Scientist: The target is the ribonuclease VapC from Verrucomicrobiota, possibly just one domain of it, and the binder is a nanobody.

Target: MSKDLLLDTSVVIGHLRGSIDVLALANHQEELFLPLVALGELYKGALASNRPEHNRREIDDFLLIAGLLHPDSATADAYAYISVQLKCKGVPIPENDIWIAAVALECNMPLATRDAHFRKVDGLELIFW

Starting nanobody: QVQLVESGGGSVQAGGSLRLSCAASGSISSIKYMGWFRQAPGKEREGVAALRPKYGATYYANSVKGRFTVSLDNAKNTVYLQMNSLKPEDTALYYCAAATESTRWWQLEEQWSYWGQGTQVTVSA

Predicted structure:
């Protein structure tokens, strides 16, 4: 059976810029999801760009084919666990990546990413595009 | 089989708010998506908002993003559509719908197996 996929910021940026095609790379039966913190990063990039309204519309159009995931207290538990383990191992990753990894672990979803930082998180199933 | 019953429609002035409710009964465990469609006079029925209960994921048409919120009360098997900052162009017959299959194309009405009878929303200028 196919697994639903969590996308990170890097994958969506690659899709919007045409360097990857998310719909071609994912199996046609796989549902696609985006964590809220990744949407925040995408919106921040749009606001900082030279075409903020255009880039916002492209992001919003992408959300027509990917569901938006909202954090809850279980997400916070996963975040805390990952954060402490990475600190104990001495291999920090950016805070937003810890939140994205927390969503992936909580939902038991593979994370599709272009970012090797996620290899540092134990128990995380990764798909590199 | 799934039965869907909508309520909460009505008339408001522009800028106002309404909350639609849709109670689901029957073979509820088969439901993968719940959502809202609307049909304005002379137009095709269009997807408004949807929710994936398994993950709590949400979907919105661009025309309603930031103004409408879809939510689910699991204890009541009821999905809600909170509609804020209503505009005259939001006037339509609003339908609750349920889908039993996975889909990336939530706005395609043919992907949805069960439909309510609709509740009218009218927004005056």
């Amino acid at each position: 059976m196919s697994k639903d996929l969590l996308l990170d910021t890097s994958v969506v940026i690659g899709h919007l810029r045409g360097s990857i095609d998310v719909l071609a790379l994912a199996n046609h039966q796989e549902e696609l999801f985006l964590p809220l913190v990744a949407l925040g990063e995408l919106y921040k990039g749009a606001l900082a760009s030279n075409r903020p309204e255009h880039n916002r519309r492209e992001i919003d159009d992408f959300l027509l084919i990917a569901g938006l995931l909202h954090p809850d207290s279980a997400t916070a538990d996963a975040y805390a666990y990952i954060s402490v383990q990475l600190k104990c191992k001495g291999v920090p990753i950016p805070e937003n990546d810890i939140w994205i990894a927390a969503v992936a672990l909580e939902c038991n979803m593979p994370l599709a990413t272009r970012d090797a930082h996620f290899r540092k998180v134990d128990g995380l199933e990764l798909i590199f595009w | 089989q799934v039965q869907l019953v909508e309520s909460g429609g009505g008339s408001v002035q522009a800028g106002g708010s309404l909350r639609l409710s849709c109670a689901a009964s029957g073979s509820i465990s088969s439901i993968k998506y719940m959502g809202w469609f609307r049909q304005a006079p002379g137009k095709e029925r269009e997807g408004v908002a949807a929710l994936r209960p398994k993950y709590g994921a949400t979907y919105y048409a661009n025309s309603v993003k930031g103004r409408f919120t879809v939510s689910l009360d699991n204890a009541k098997n009821t999905v809600y559509l909170q509609m804020n900052s209503l505009k005259p162009e939001d006037t339509a017959l609003y339908y609750c719908a349920a889908a039993t299959e996975s889909t990336r194309w939530w706005q395609l009405e043919e992907q949805w197996s069960y439909w309510g009878q609709g509740t009218q929303v009218t927004v005056s200028a």

What is the site like?

Colleague: It combines strands carrying Phe33 and Leu68, a helix carrying Leu64, and acidic loop residues such as Asp4 and Glu31. Numbering is sequential along each chain, not an antibody scheme. All structures and outcomes here are computed predictions, not assay results. The best design so far is the template for each step.

Scientist: Start with Y55K in CDR2. The binder's Tyr55 hydrogen-bonds to target Asp4 and lies against Phe33, Cys107 and Met109. How does lysine fare?

Colleague: It is predicted to destabilize the complex greatly. Lys55 forms a salt bridge with Asp4, as does binder Arg52, and bonds to the Cys107 backbone, but stops packing against Phe33 and Cys107. Charge pairing apparently cannot replace the ring on this hydrophobic patch.

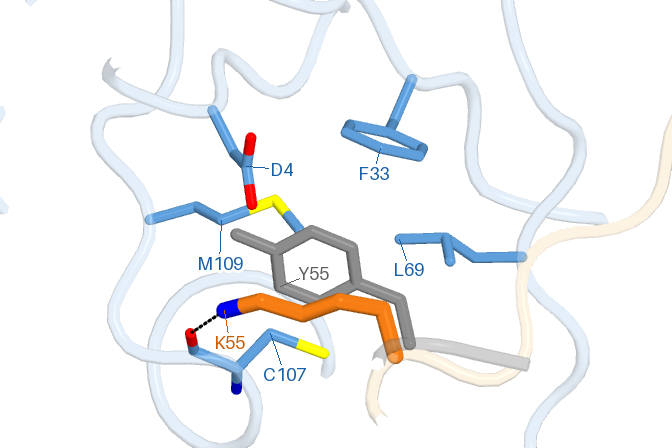
Y55K beside target Asp4, Phe33, Cys107 and Met109, with the old side chain gray, the new one orange and target residues blue. Here and below, any dashes link polar atoms that lie close in one sampled model; the text follows the consensus of the predictions, so the two can differ.

Scientist: What about Y55L, G56V and T58N together? Binder Gly56 grazes target Leu68 and His70, while Thr58 pairs backbones with Leu68 and hydrogen-bonds to His70.

Colleague: They score far below the template. No reliable pose emerges, so there are no contacts to interpret, and the blame cannot be divided.

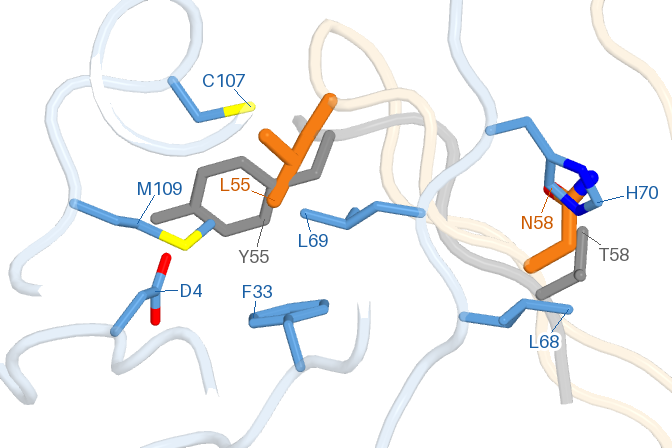
Y55L and T58N with target Asp4, Phe33, Leu68 and His70.

Scientist: And T58E alone, replacing that partner of target Leu68 and His70?

Colleague: That is a predicted loss. Glu58 keeps the backbone bond to Leu68 but loses the bond to His70. Threonine's short, hydroxyl-bearing side chain probably fits this strand edge better.

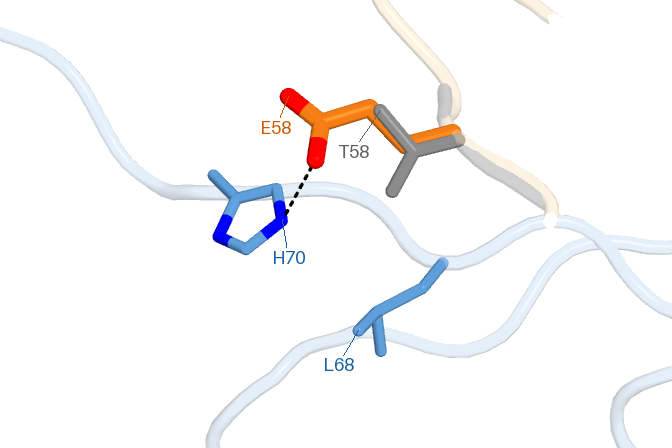
T58E with target Leu68 and His70.

Scientist: Next is Y55W with W105I. Binder Tyr55 covers the target's Phe33 patch, and Trp105, in CDR3, rests on target Leu23 and Ile65.

Colleague: The pair is predicted to be severely damaging. The binder has no trustworthy placement, so contacts cannot say which edit is responsible.

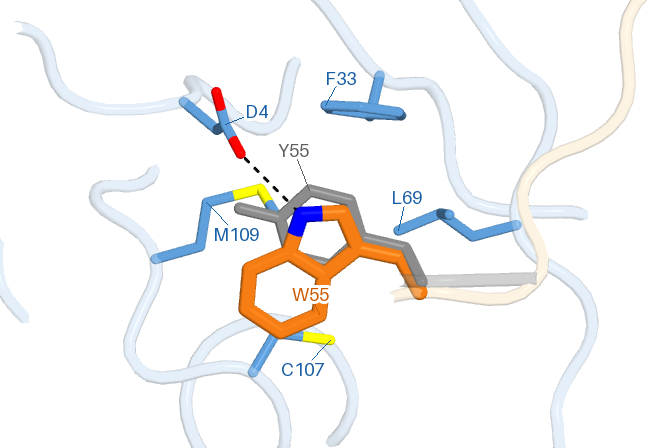
Y55W with target Asp4, Phe33, Cys107 and Met109.

Scientist: Suppose Y55L and T58N come with A57I. Binder Ala57 sits against target Phe33 and Gly67, between the residues that bond to Asp4 and His70.

Colleague: The predicted loss is large, and the pose shifts. Leu55 keeps hydrophobic contacts without bonding to Asp4, Ile57 touches Phe33 and Leu69, and Asn58 has no stable partner. Binder Tyr59 leaves target Ala66 and Gly67 for Glu31. The strand pairing seems to come undone, though no edit is isolated.

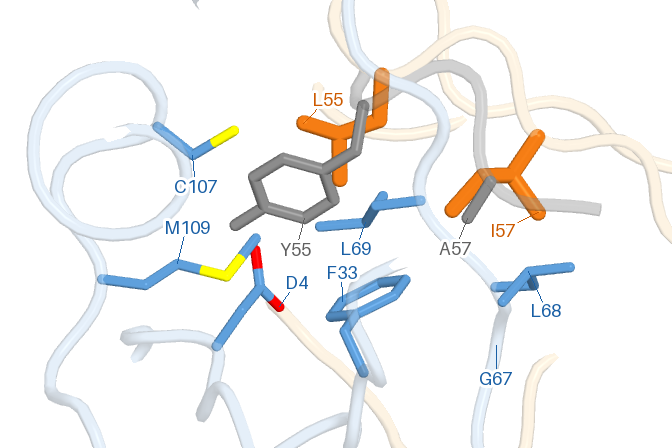
Y55L and A57I with target Asp4, Phe33, Gly67 and Leu69.

Scientist: What does W105P do, removing the binder's ring from target Leu23 and Ile65?

Colleague: It is predicted to stabilize the complex and becomes the template. Pro105 packs against target Leu64. Binder Trp106 now packs there too and pairs backbones with it, while Arg104 trades target His28 for Ile65. Binder Ser102 loses its hydrogen bond to Glu31. Proline restricts the backbone, which may hold CDR3 in a shape that suits the helix.

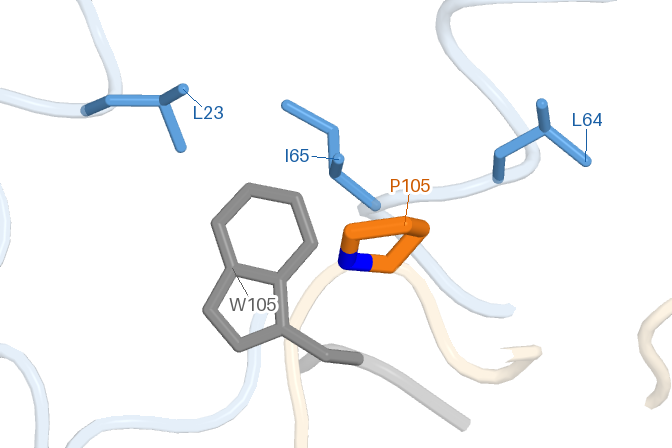
W105P with target Leu23, Leu64 and Ile65.

Scientist: Then Q107G? The binder's Gln107 only brushes target Leu64.

Colleague: It is predicted to be tolerated, scoring level with the template, which stays. Gly107 makes no lasting contact, so the glutamine probably contributes little.

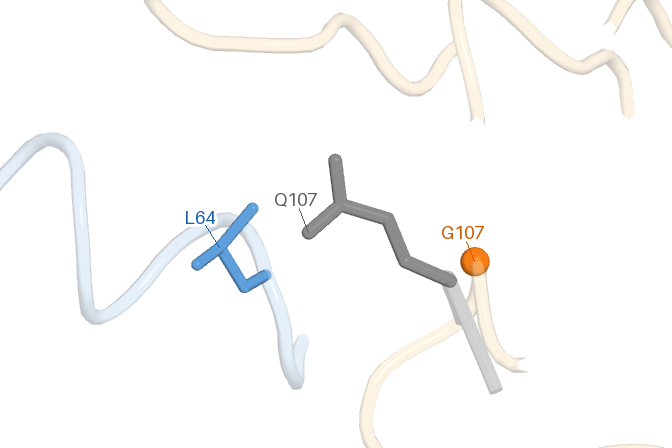
Q107G with target Leu64.

Scientist: How about G56N with T103S? Binder Gly56 skims target Leu68 and His70, and Thr103 has no regular partner.

Colleague: Together they give a predicted gain and are carried forward. Asn56 still only skims those residues, and Ser103 stays free of stable contacts. Binder Arg104 regains target His28, but that hardly explains the result or separates the edits.

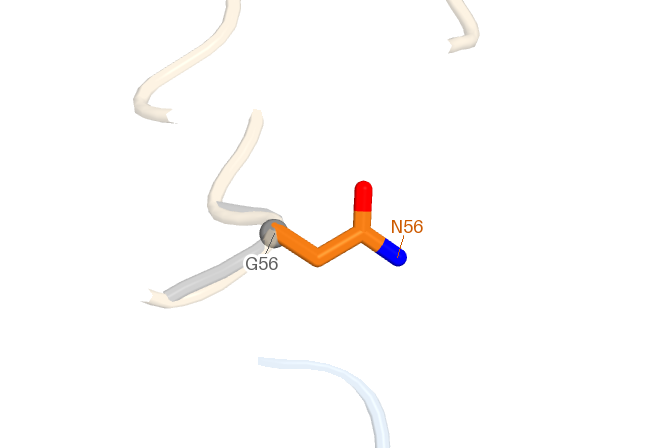
G56N, with no target residue near enough to draw.

Scientist: Q107G comes up on this new template, with binder Gln107 still at the fringe of target Leu64. What happens?

Colleague: The prediction is again neutral, and the template keeps Gln107. Glycine finds no steady partner here either.

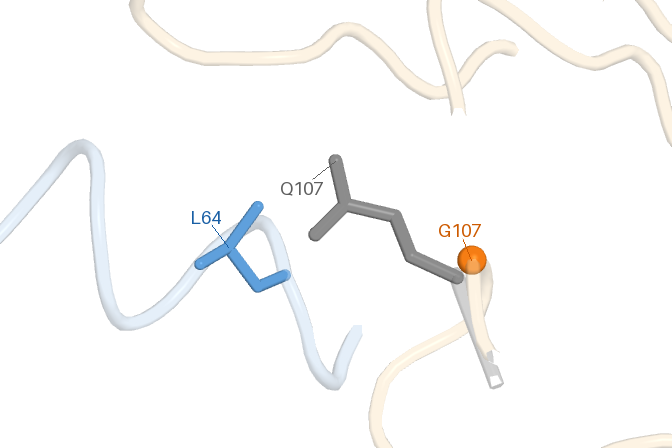
Q107G beside target Leu64.

Scientist: What about P105L, where the binder's proline lies against target Leu64?

Colleague: It scores below the template. Leu105 makes no stable contact, binder Trp106 loses its packing and backbone pairing with Leu64, and Arg104 moves from target Ile65 to Leu23. Ser102 recovers its bond to Glu31, evidently without compensating. This suggests that loop shape matters more here than hydrophobic bulk.

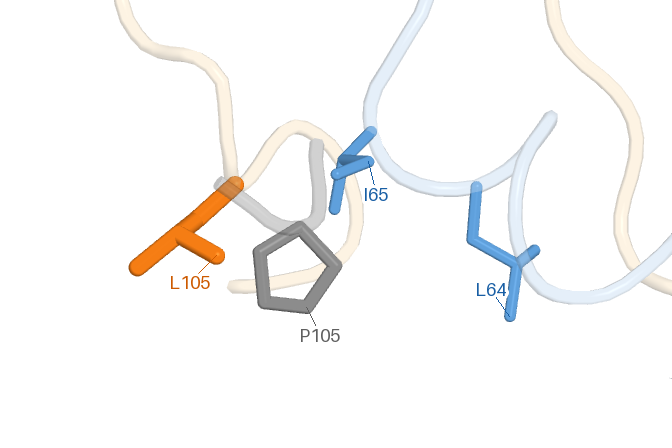
P105L with target Leu64 and Ile65.

Scientist: Now P53I, N56L and Q111K. Binder Pro53 and Gln111 have no steady partners, and Asn56 grazes target Leu68 and His70.

Colleague: The combination is predicted to be advantageous and becomes the template. The new side chains engage the target no more than the old ones. Elsewhere, binder Lys32 gains a salt bridge with target Glu31 and Arg52 with Asp4, while Arg104 leaves His28. The benefit may be indirect, through loop positioning, and cannot be assigned to one edit.

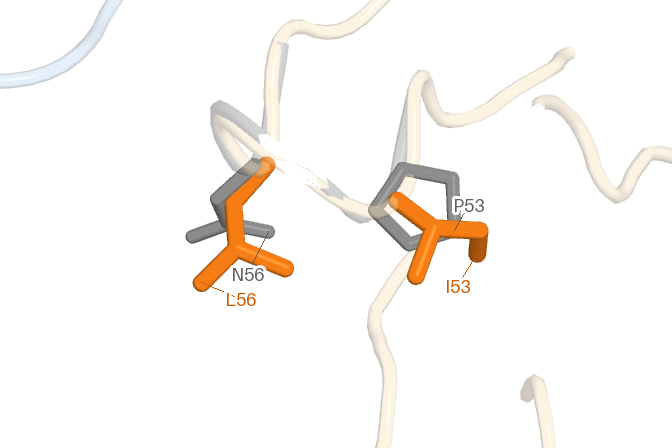
N56L and P53I, with no target residue close enough to show.

Scientist: Take Y55M with T58Y. Binder Tyr55 has its earlier partners plus target Leu69, and Thr58 still bonds to Leu68 and His70.

Colleague: They are predicted to destabilize the complex sharply. Met55 retains only Phe33 and Leu69. Tyr58 keeps the backbone pairing but packs against His70 without a hydrogen bond. Binder Leu56 gains a backbone bond to His70, yet Arg52 loses Asp4 and Phe33. Giving up the Asp4 bonds and much of the patch is a plausible cause, though the edits are not separated.

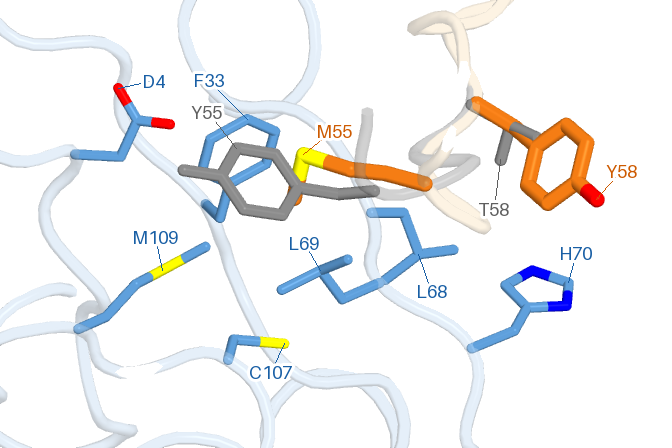
Y55M and T58Y with target Asp4, Phe33, Leu69 and His70.

Scientist: And L56N with P105N? Binder Leu56 lightly touches target Leu68 and His70, while Pro105 rests on Leu64.

Colleague: The result is a predicted loss. Asn56 remains peripheral, and Asn105 has no lasting contact. Binder Trp106 loses its hold on Leu64, and Lys32 its salt bridge with Glu31. The Trp106 change echoes P105L, pointing toward the missing proline, but position 56 may contribute.

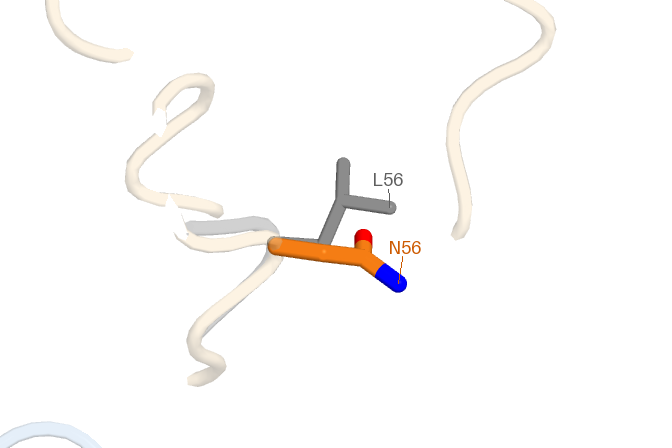
L56N, with no target residue within drawing range.

Scientist: Consider T58R, Y59D and R104W. Binder Thr58 bonds to target Leu68 and His70, and Tyr59 covers Ala66 and Gly67. Arg104 bonds to the backbones of Asn27 and Glu30 and lies against Leu32 and Ile65.

Colleague: This scores far below the template, with no dependable pose. Tryptophan is unlikely to reproduce arginine's hydrogen bonds, and aspartate adds negative charge near an acidic site, but both explanations are conjecture.

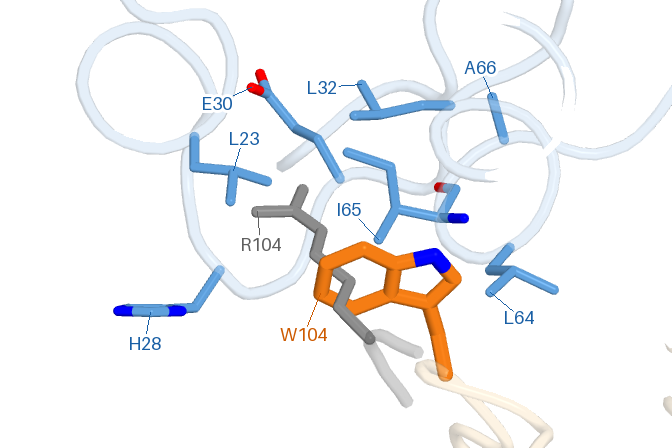
R104W, laid onto the earlier design's pose, with target Glu30, Leu32 and Ile65.

Scientist: What of Y33W, T58I and Y59R? Binder Tyr33, in CDR1, packs against target Glu31 and hydrogen-bonds to it. Thr58 and Tyr59 still line the target stretch from Ala66 to His70.

Colleague: They are predicted to be highly damaging, and the binder's placement is too uncertain to read. Each edit removes a hydroxyl group from an interface residue, but their individual costs are unknown.

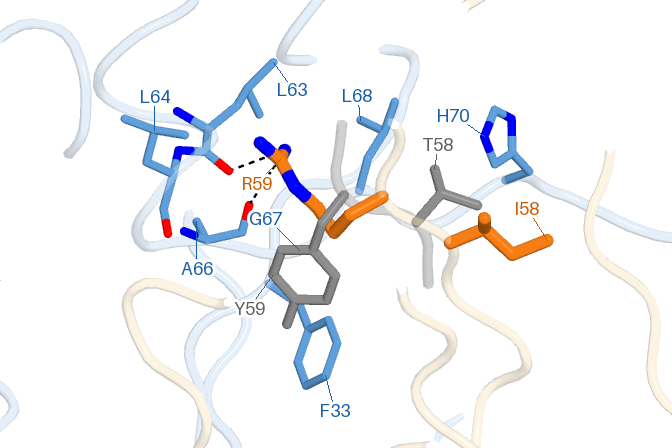
Y59R and T58I with target Ala66, Gly67, Leu68 and His70.

Scientist: Which design is best overall?

Colleague: The one carrying P53I, G56L, T103S, W105P and Q111K. It scores far above the start, and its interface is predicted with confidence.

Final nanobody: QVQLVESGGGSVQAGGSLRLSCAASGSISSIKYMGWFRQAPGKEREGVAALRIKYLATYYANSVKGRFTVSLDNAKNTVYLQMNSLKPEDTALYYCAAATESSRPWQLEEKWSYWGQGTQVTVSA

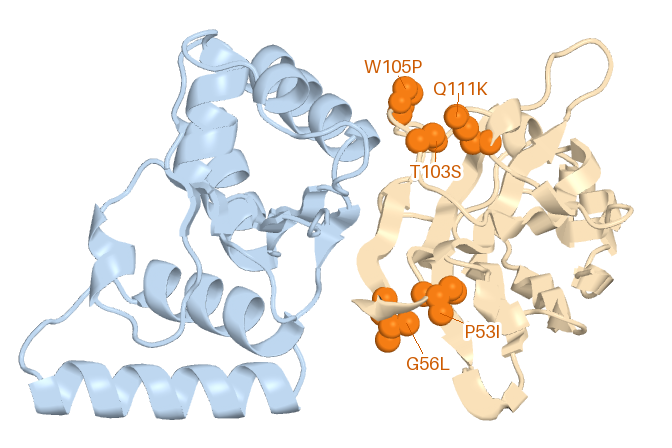
The final complex, with the target pale blue, the binder pale orange and side chains that differ from the start as orange spheres.

Scientist: So what does this target want from a binder?

Colleague: In CDR2, the predictions favor tyrosine at 55, with its ring on the target's Phe33 patch and its hydroxyl at Asp4. They favor threonine at 58, pairing backbones with Leu68 and bonding to His70. Every variant replacing either scores lower, although only Y55K and T58E isolate those positions. In CDR3, they favor proline at 105, which appears to seat Trp106 against target Leu64.

The best design also meets the target's acidic residues with positive or hydrogen-bonding groups: Lys32, Tyr33 and Arg52 at Glu31, Arg52 at Asp4, and framework Lys65 and Asn62 at Asp60 and Asp61. Binder Arg104 bonds to a target loop's backbone, while Ala57 and Tyr59 lie against Gly67. None of these is edited alone, so their roles rest mainly on modelled contacts.

Binder positions 53, 56, 103, 107 and 111 sit at or beyond the interface edge and leave room for variation. The predictions argue against trading the Tyr55 ring for a charge, lengthening the side chain at 58, or replacing Pro105 with a more flexible residue.